# Refining a minibinder against a Zn-ribbon OB-fold protein

The target is a Zn-ribbon domain-containing OB-fold protein from Pseudomonadota.

Target sequence: MADGRAIQPPLKAYEDALNRGEIIYQECGDCEHVAFYPRLVCPECGSTNVEYKPSAGKGEIYTRTVIHSRNRDPYNVVLIDMDEGFRIMSTVEDAPNDDVQIGMRVELKTVYPVEEPNAKAGQLPKHVFRPECG

The starting minibinder, 77 residues long: QEYPDFRFKHQAKDKGERIAEPPPSPDDPDLEFQFKPDGGDLKLKARLDKENDTLIFTLYDDKDNPIQVMTVPVDFD

The two are predicted to dock like this:
Amino acid sequence: MADGRAIQPPLKAYEDALNRGEIIYQECGDCEHVAFYPRLVCPECGSTNVEYKPSAGKGEIYTRTVIHSRNRDPYNVVLIDMDEGFRIMSTVEDAPNDDVQIGMRVELKTVYPVEEPNAKAGQLPKHVFRPECG
Amino acid sequence: QEYPDFRFKHQAKDKGERIAEPPPSPDDPDLEFQFKPDGGDLKLKARLDKENDTLIFTLYDDKDNPIQVMTVPVDFD
């Protein structure tokens, strides 16, 4: 049987940063571990001494997945190794999907607000990336 | 009642291009990609949610905590 855990709502700070167009990450003040998703405790050492920091929004593509669907333009899902040492899942705009390559430098393009027709409780603004130096 | 008409093209650092064929189905509901980034394993699952015509990507850390979810619309006429 599953362990019963569900995805917890993100911390208010994370959502507020997205609404400002920023991605924040967590650094432990005791062991300096860097983690993407904000938590109350460091996942490495268990410390409650954690600091939330804004990312510069730059990184390098680690994986790419392109989804081809009959009635839609292809869409990419990428994992990005951010320069601060955490990994994030996102998508790359402003380039053809075939040009989105592993090792490509990318930067945060924008954070789209939750759109009214699709707004639901718990839905977060969507960050997207673009080629660096675009 | 047909399965979604879509394909994956997946590629990761230190691995060649991989095309997921077939896509997620009722008999094989999850696609799982395991990566070896520098220094560890990462798990990404893609699940078909037929009720909502979406693919759900969930990123897990190396302790199996879900840390991010993205949804991608997929459909066919």
């Amino acid at each position: 049987m599953a362990d019963g855990r569900a995805i917890q709502p993100p911390l208010k700070a994370y959502e507020d940063a997205l609404n400002r167009g920023e991605i924040i990450y967590q650094e432990c003040g005791d062991c300096e571990h860097v983690a993407f998703y904000p938590r109350l405790v460091c996942p490495e050492c268990g410390s409650t001494n954690v600091e939330y920091k804004p990312s510069a929004g730059k990184g390098e593509i680690y994986t790419r997945t392109v989804i081809h669907s009959r009635n839609r333009d292809p869409y990419n899902v990428v994992l990005i190794d951010m320069d601060e040492g955490f990994r994030i899942m996102s998508t790359v705009e402003d380039a053809p999907n075939d040009d989105v390559q592993i090792g490509m430098r990318v930067e945060l393009k924008t954070v789209y607000p939750v759109e009214e027709p699709n707004a639901k409780a718990g839905q977060l603004p969507k960050h997207v990336f673009r080629p660096e130096c675009g | 009642q047909e399965y979604p008409d879509f394909r994956f093209k997946h590629q990761a650092k230190d691995k060649g291009e991989r095309i997921a064929e077939p896509p997620p189905s009722p008999d094989d509901p999850d696609l799982e990609f395991q990566f070896k980034p520098d220094g560890g394993d990462l798990k990404l699952k893609a699940r078909l949610d037929k009720e909502n015509d979406t693919l759900i990507f969930t990123l897990y850390d190396d302790k199996d905590n879900p840390i991010q979810v993205m949804t991608v619309p997929v459909d066919f006429d």

The site consists mainly of the target's β-strands. The binder's first strand makes backbone hydrogen bonds along the target stretch from Tyr62 to His68, while its fourth and fifth strands cover a surface that includes target Tyr75, Val77, Leu79 and Met89. Target loops supply Arg39, Arg70 and Arg72.

Each step modifies the best design so far, called the reference. All structures, and all gains, losses and ties, are computed rather than measured.

## Step 1: F6Y and F8L

Binder Phe6, in a loop, touches target Ser69, and binder Phe8, on the first strand, rests against target Thr65 and Ile67. With both replacements, predicted affinity improves.

Tyr6 and Leu8 keep the same partners. Leucine may fit this surface better than a ring, or the tyrosine hydroxyl may suit the polar loop, but their effects cannot be separated. Both carry forward into the new reference.

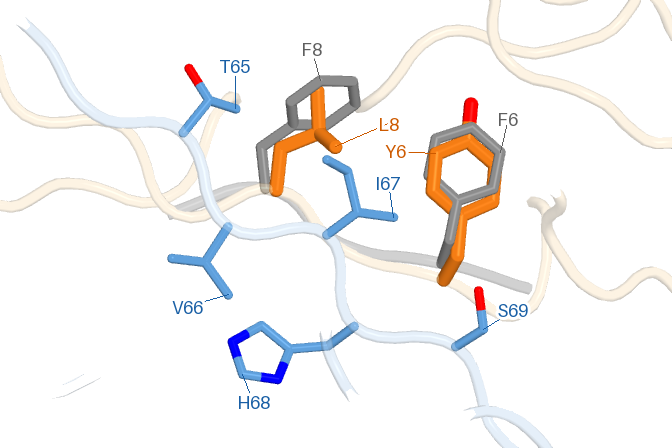
F8L and F6Y, with old side chains in gray, new ones in orange and target Thr65 through Ser69 in blue. Only one of the repeated predictions is pictured each time, with dashes for its possible hydrogen bonds; a bond that most other predictions lack is treated as absent in the text.

## Step 2: V72E

Binder Val72, on the fifth strand, lies against target Ile67 and Tyr75. Given V72E, binding is expected to be greatly diminished.

Glu72 keeps Tyr75 and forms a salt bridge with target Lys126, but loses Ile67. Binder Phe33 and Phe57 also leave target Thr65. The ion pair probably cannot repay the cost of putting a charge against a nonpolar surface.

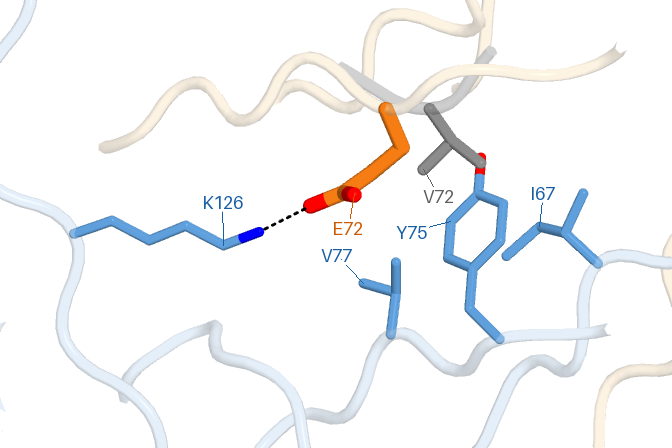
V72E beside target Ile67, Tyr75, Val77 and Lys126.

## Step 3: F57I and D61E

Binder Phe57, on the fourth strand, spans target Thr65, Ile67, Val77 and Met89. In a binder loop, Asp61 forms a salt bridge with target Arg39. Introducing both replacements sharply decreases predicted affinity.

Glu61 preserves the bridge, whereas Ile57 reaches only Met89, and binder Phe33 loses target Thr65. The missing ring is the likelier cause, since isoleucine is hydrophobic but covers less surface.

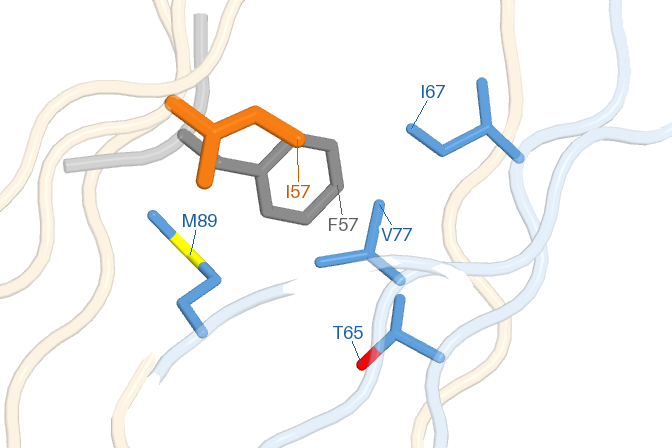
F57I with target Thr65, Ile67, Val77 and Met89.

## Step 4: I67L

The binder's own Ile67, on its fifth strand, contacts target Tyr37. Against the reference, the I67L variant roughly ties on modelled affinity.

Leucine meets the same ring, suggesting that side-chain branching matters little here. Ties, like losses, leave the reference as it is.

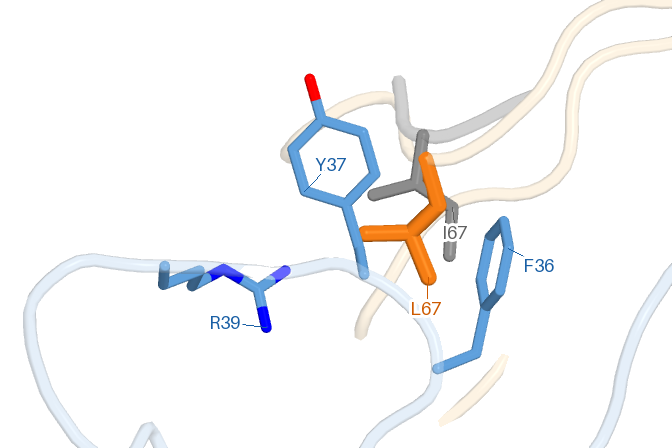
Binder I67L near target Phe36, Tyr37 and Arg39.

## Step 5: P66I

Binder Pro66 sits in a loop without a lasting target contact. P66I renders the binder neither clearly stronger nor weaker in predicted binding.

Ile66 grazes target Tyr37, and binder Ile67 gains contact with target Phe36. These additions seem too peripheral to matter.

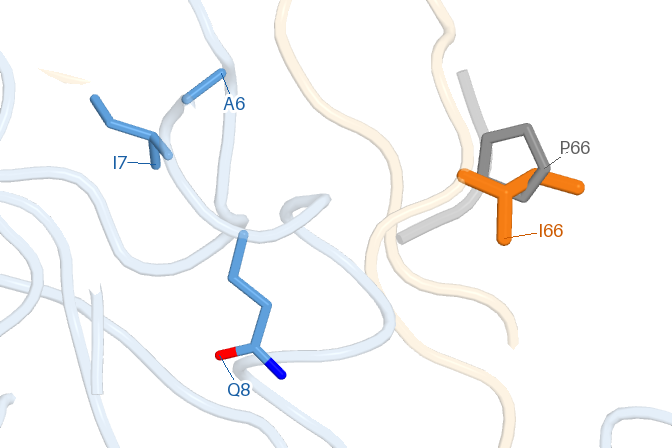
P66I with target Ala6, Ile7 and Gln8.

## Step 6: Q11E and F35V

On the first strand, binder Gln11 pairs its backbone with target Arg64 and touches target Ile102. Binder Phe35, in a loop, meets target Tyr62, Thr63 and Leu79. With both replaced, computed affinity is about maintained.

Glu11 adds a salt bridge to Arg64. Val35 keeps Leu79 and makes a backbone hydrogen bond to Tyr62, but gives up the ring's other packing. A gain may offset a loss, or both changes may be minor.

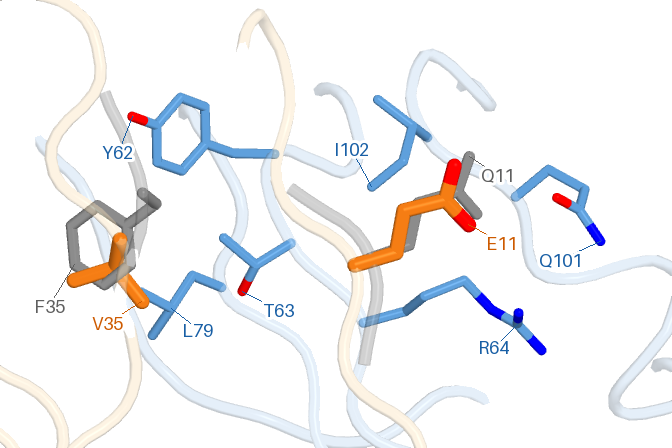
Q11E and F35V among target Tyr62, Thr63, Arg64, Leu79 and Ile102.

## Step 7: D5E and Y6F

Binder Asp5, in the opening loop, holds target Arg70 through a backbone hydrogen bond, packing and a salt bridge. Binder Tyr6 touches target Ser69. Given these replacements, expected binding is diminished.

Glu5 retains only the backbone bond, Phe6 moves to target Ile67, and binder Val72 loses its contact with that residue. Rearrangement of the loop may be responsible, though either replacement could drive it.

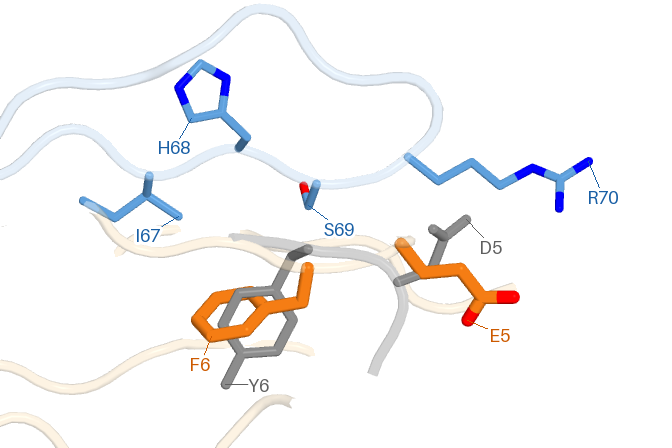
D5E and Y6F beside target Ile67, His68, Ser69 and Arg70.

## Step 8: L8K and K36M

Binder Leu8 covers target Thr65 and Ile67, while Lys36, in a binder loop, makes a backbone hydrogen bond to target Tyr62. Introducing the pair greatly decreases modelled affinity.

Lys8 finds no stable partner, and Met36 only brushes target Thr63. The binder shifts on the target, and its Arg7 loses backbone pairing with target His68. A charge at a hydrophobic position plausibly unsettles the strand, although K36M may contribute.

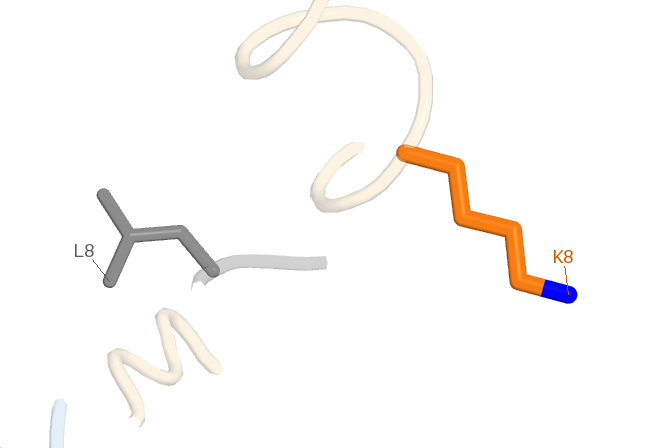
L8K, with the old binder superimposed on the new pose and no target residue near enough to draw.

## Step 9: G39F

Binder Gly39, in a loop, makes a backbone hydrogen bond to target Arg87. Against the reference, G39F loses on predicted affinity.

Phe39 leans on target Tyr62, but the hydrogen bond is gone. Glycine permits backbone shapes that other residues resist, and the loop may need one to reach Arg87.

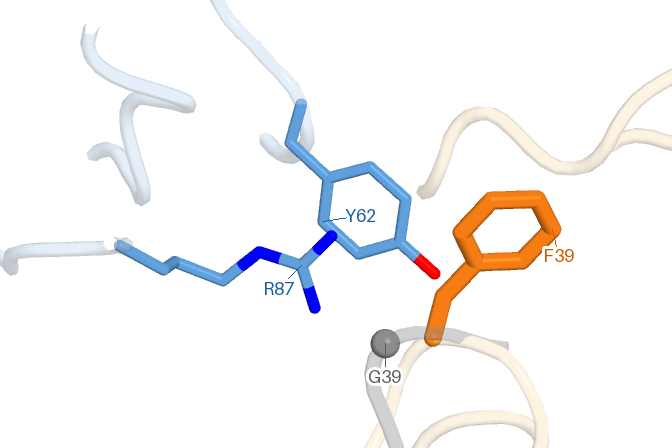
G39F with target Tyr62 and Arg87.

## Step 10: D61S

Binder Asp61 pairs its charge with target Arg39. D61S renders the binder about equally potent in computed binding.

Ser61 makes only glancing contact with Arg39, so the salt bridge appears dispensable. Ion pairs often contribute little when water can solvate both partners.

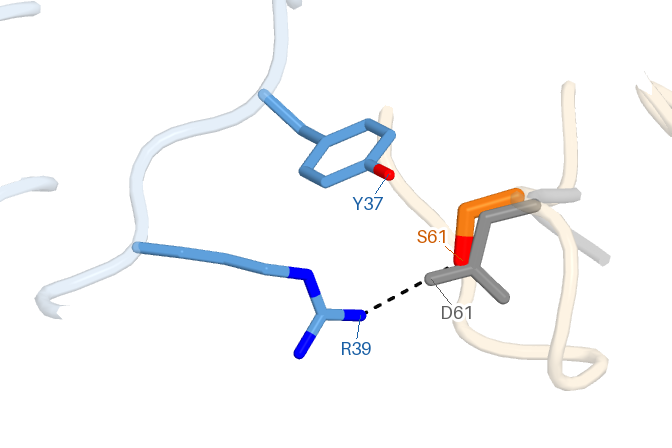
D61S near target Tyr37 and Arg39.

## Step 11: D5S and E17Q

The binder's loop residues Asp5 and Glu17 form salt bridges with target Arg70 and Arg64, respectively. With both charges removed, predicted affinity is roughly maintained.

Both bridges vanish, and Gln17 has no regular partner. Ser5, however, keeps the backbone bond and packing with Arg70. This suggests that the lost bridge alone does not explain step 7.

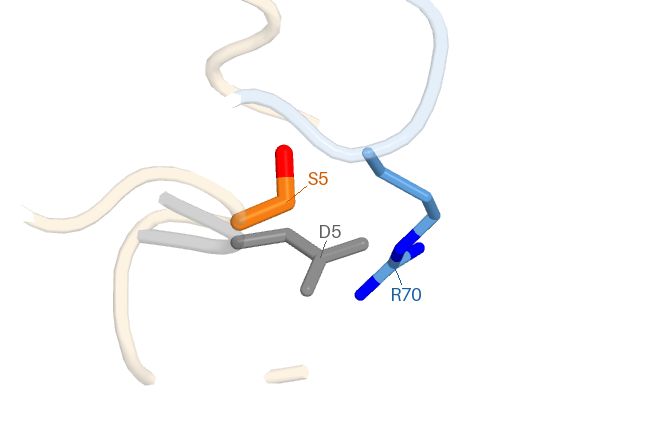
D5S beside target Arg70.

## Step 12: H10L

Binder His10, on the first strand, hydrogen-bonds to target Thr65. Given H10L, binding is expected to weaken.

Leu10 only skims target Arg64 and Thr65, and binder Phe33 loses Thr65 too. Leucine's side chain cannot hydrogen-bond to the threonine hydroxyl, which probably accounts for part of the cost.

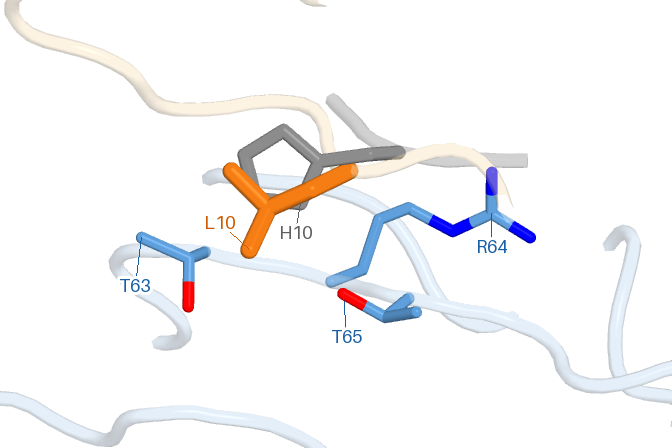
H10L with target Thr63, Arg64 and Thr65.

## Step 13: F35V and F57I

Binder Phe35 covers target Tyr62, Thr63 and Leu79, and binder Phe57 covers target Thr65, Ile67, Val77 and Met89. Introducing smaller residues at both positions sharply decreases computed affinity.

Val35 loses Leu79, Ile57 retains only Val77 and Met89, and binder Phe33 leaves target Thr65. Both variants containing F57I fare badly, while F35V is tolerated in step 6. That points to position 57, although F57I is not tested alone.

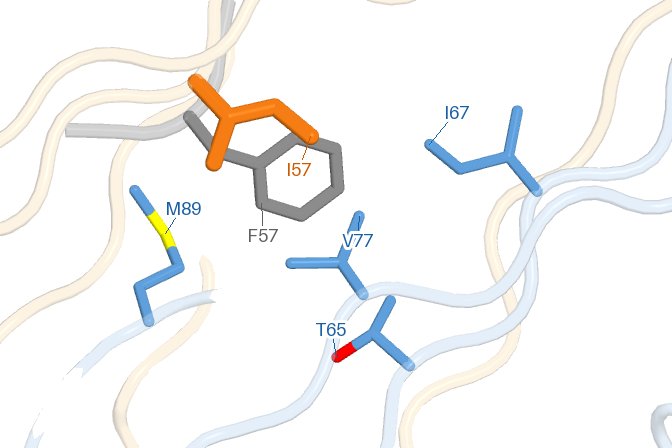
F57I facing target Thr65, Ile67, Val77 and Met89.

## Step 14: F33Q and L59F

Binder Phe33 reaches from a loop to target Thr65. Binder Leu59, on the fourth strand, contacts target Leu79 and Met89. Against the reference, this variant loses on modelled affinity.

Gln33 disengages, while Phe59 adds target Arg87 and Ile88. Binder Phe35 moves toward Thr65 and away from target Tyr62 and Leu79. Losing one ring, or crowding from the new one, may outweigh the added contacts.

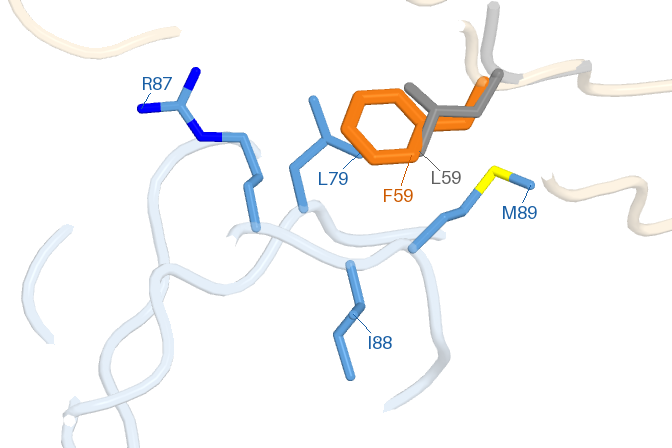
L59F among target Leu79, Arg87, Ile88 and Met89.

## Step 15: L55I and D61N

Binder Leu55, on the fourth strand, lightly touches target Ile67, and binder Asp61 bridges to target Arg39. The replacements render the binder less potent in predicted binding.

Ile55 loses contact, Asn61 merely grazes Arg39, and binder Phe33 leaves target Thr65. Because serine is tolerated at position 61, altered branching at position 55 is the likelier explanation.

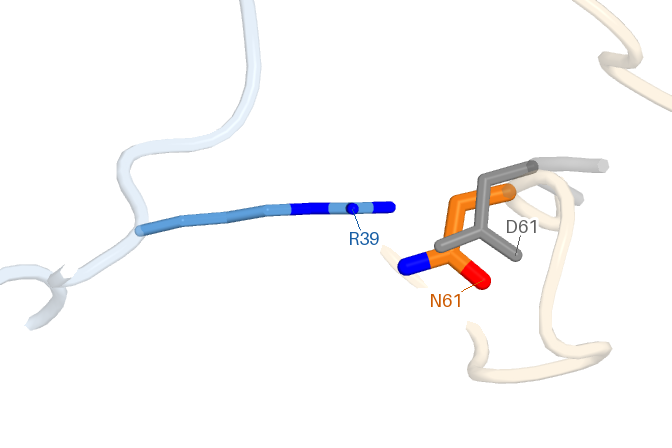
D61N beside target Arg39.

## Step 16: K9E

Binder Lys9, on the first strand, pairs its backbone with target Val66 and lies against target His68. With K9E, predicted affinity improves, and this variant becomes the reference.

Glu9 keeps both contacts and adds a hydrogen bond to His68. That bond plausibly outweighs any repulsion from nearby target Asp98.

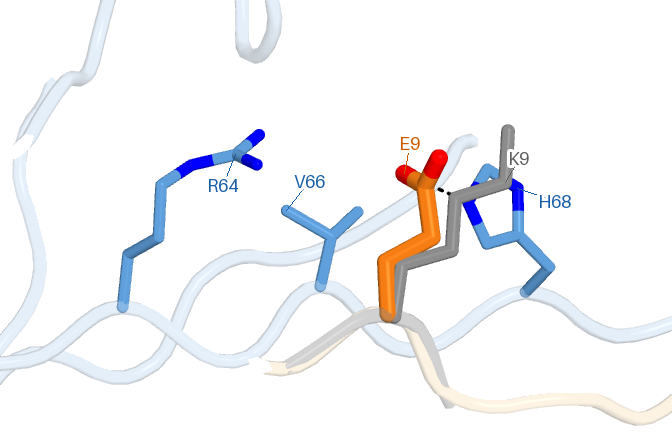
K9E with target Arg64, Val66 and His68.

## Step 17: Y6F and V72E

Binder Tyr6 now brushes target His68 and Ser69, while binder Val72 rests on target Ile67 and Tyr75. Given both replacements, expected binding is greatly diminished.

Phe6 contacts Ser69. Glu72 again trades Ile67 for a salt bridge with target Lys126, and the binder's tail loses contacts with target Arg70 and Asn71. Step 2 suggests that V72E could explain most of the loss.

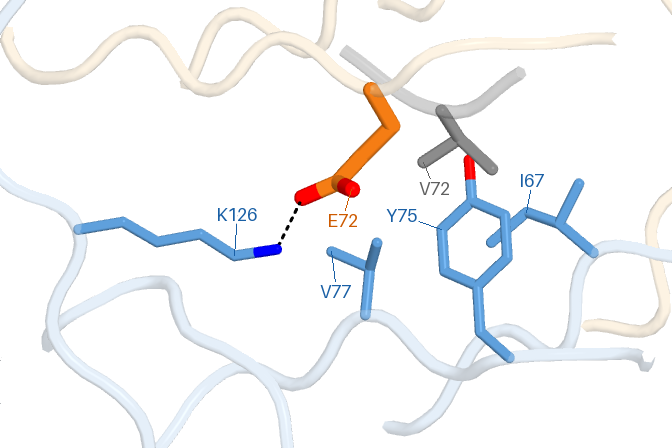
V72E near target Ile67, Tyr75, Val77 and Lys126.

## The final design

The best design, from step 16, carries F6Y, F8L and K9E and is predicted to bind far better than the start.

Final sequence: QEYPDYRLEHQAKDKGERIAEPPPSPDDPDLEFQFKPDGGDLKLKARLDKENDTLIFTLYDDKDNPIQVMTVPVDFD

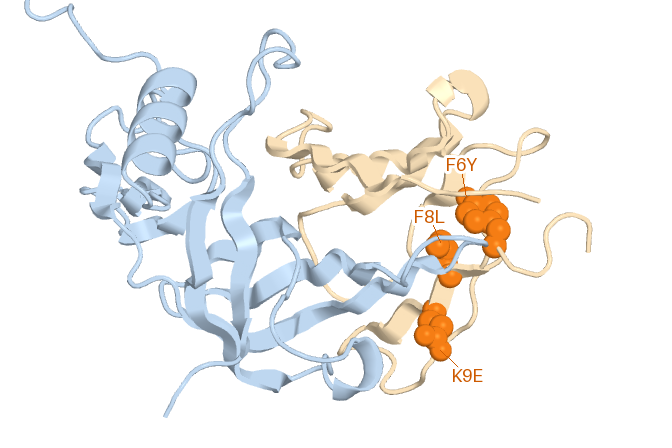
The final complex, with the target pale blue, the binder pale orange and side chains that differ from the start as orange spheres.

## What this target wants

The predictions favor a first strand that pairs with the target's backbone and matches each side chain to its neighbors. Binder Leu8 offers a nonpolar surface to target Thr65 and Ile67, while binder Glu9 and His10 hydrogen-bond to target His68 and Thr65, respectively. Binder Tyr6 is favored together with Leu8, though its own contribution is unresolved.

Beside this strand, they favor broad hydrophobic coverage: an aromatic ring at binder position 57 and a nonpolar residue such as valine at 72. Binder Gly39 is worth retaining and, less certainly, so are Leu55, Leu59 and Phe33, whose contact with target Thr65 disappears in many of the poorer variants.

Binder positions 61, 66 and 67 tolerate the single replacements tried. The predictions argue against placing charge at position 72 and probably 8, shrinking position 57, or removing the hydrogen bond at position 10. Salt bridges at the rim appear to be a poor substitute for this packing and hydrogen bonding.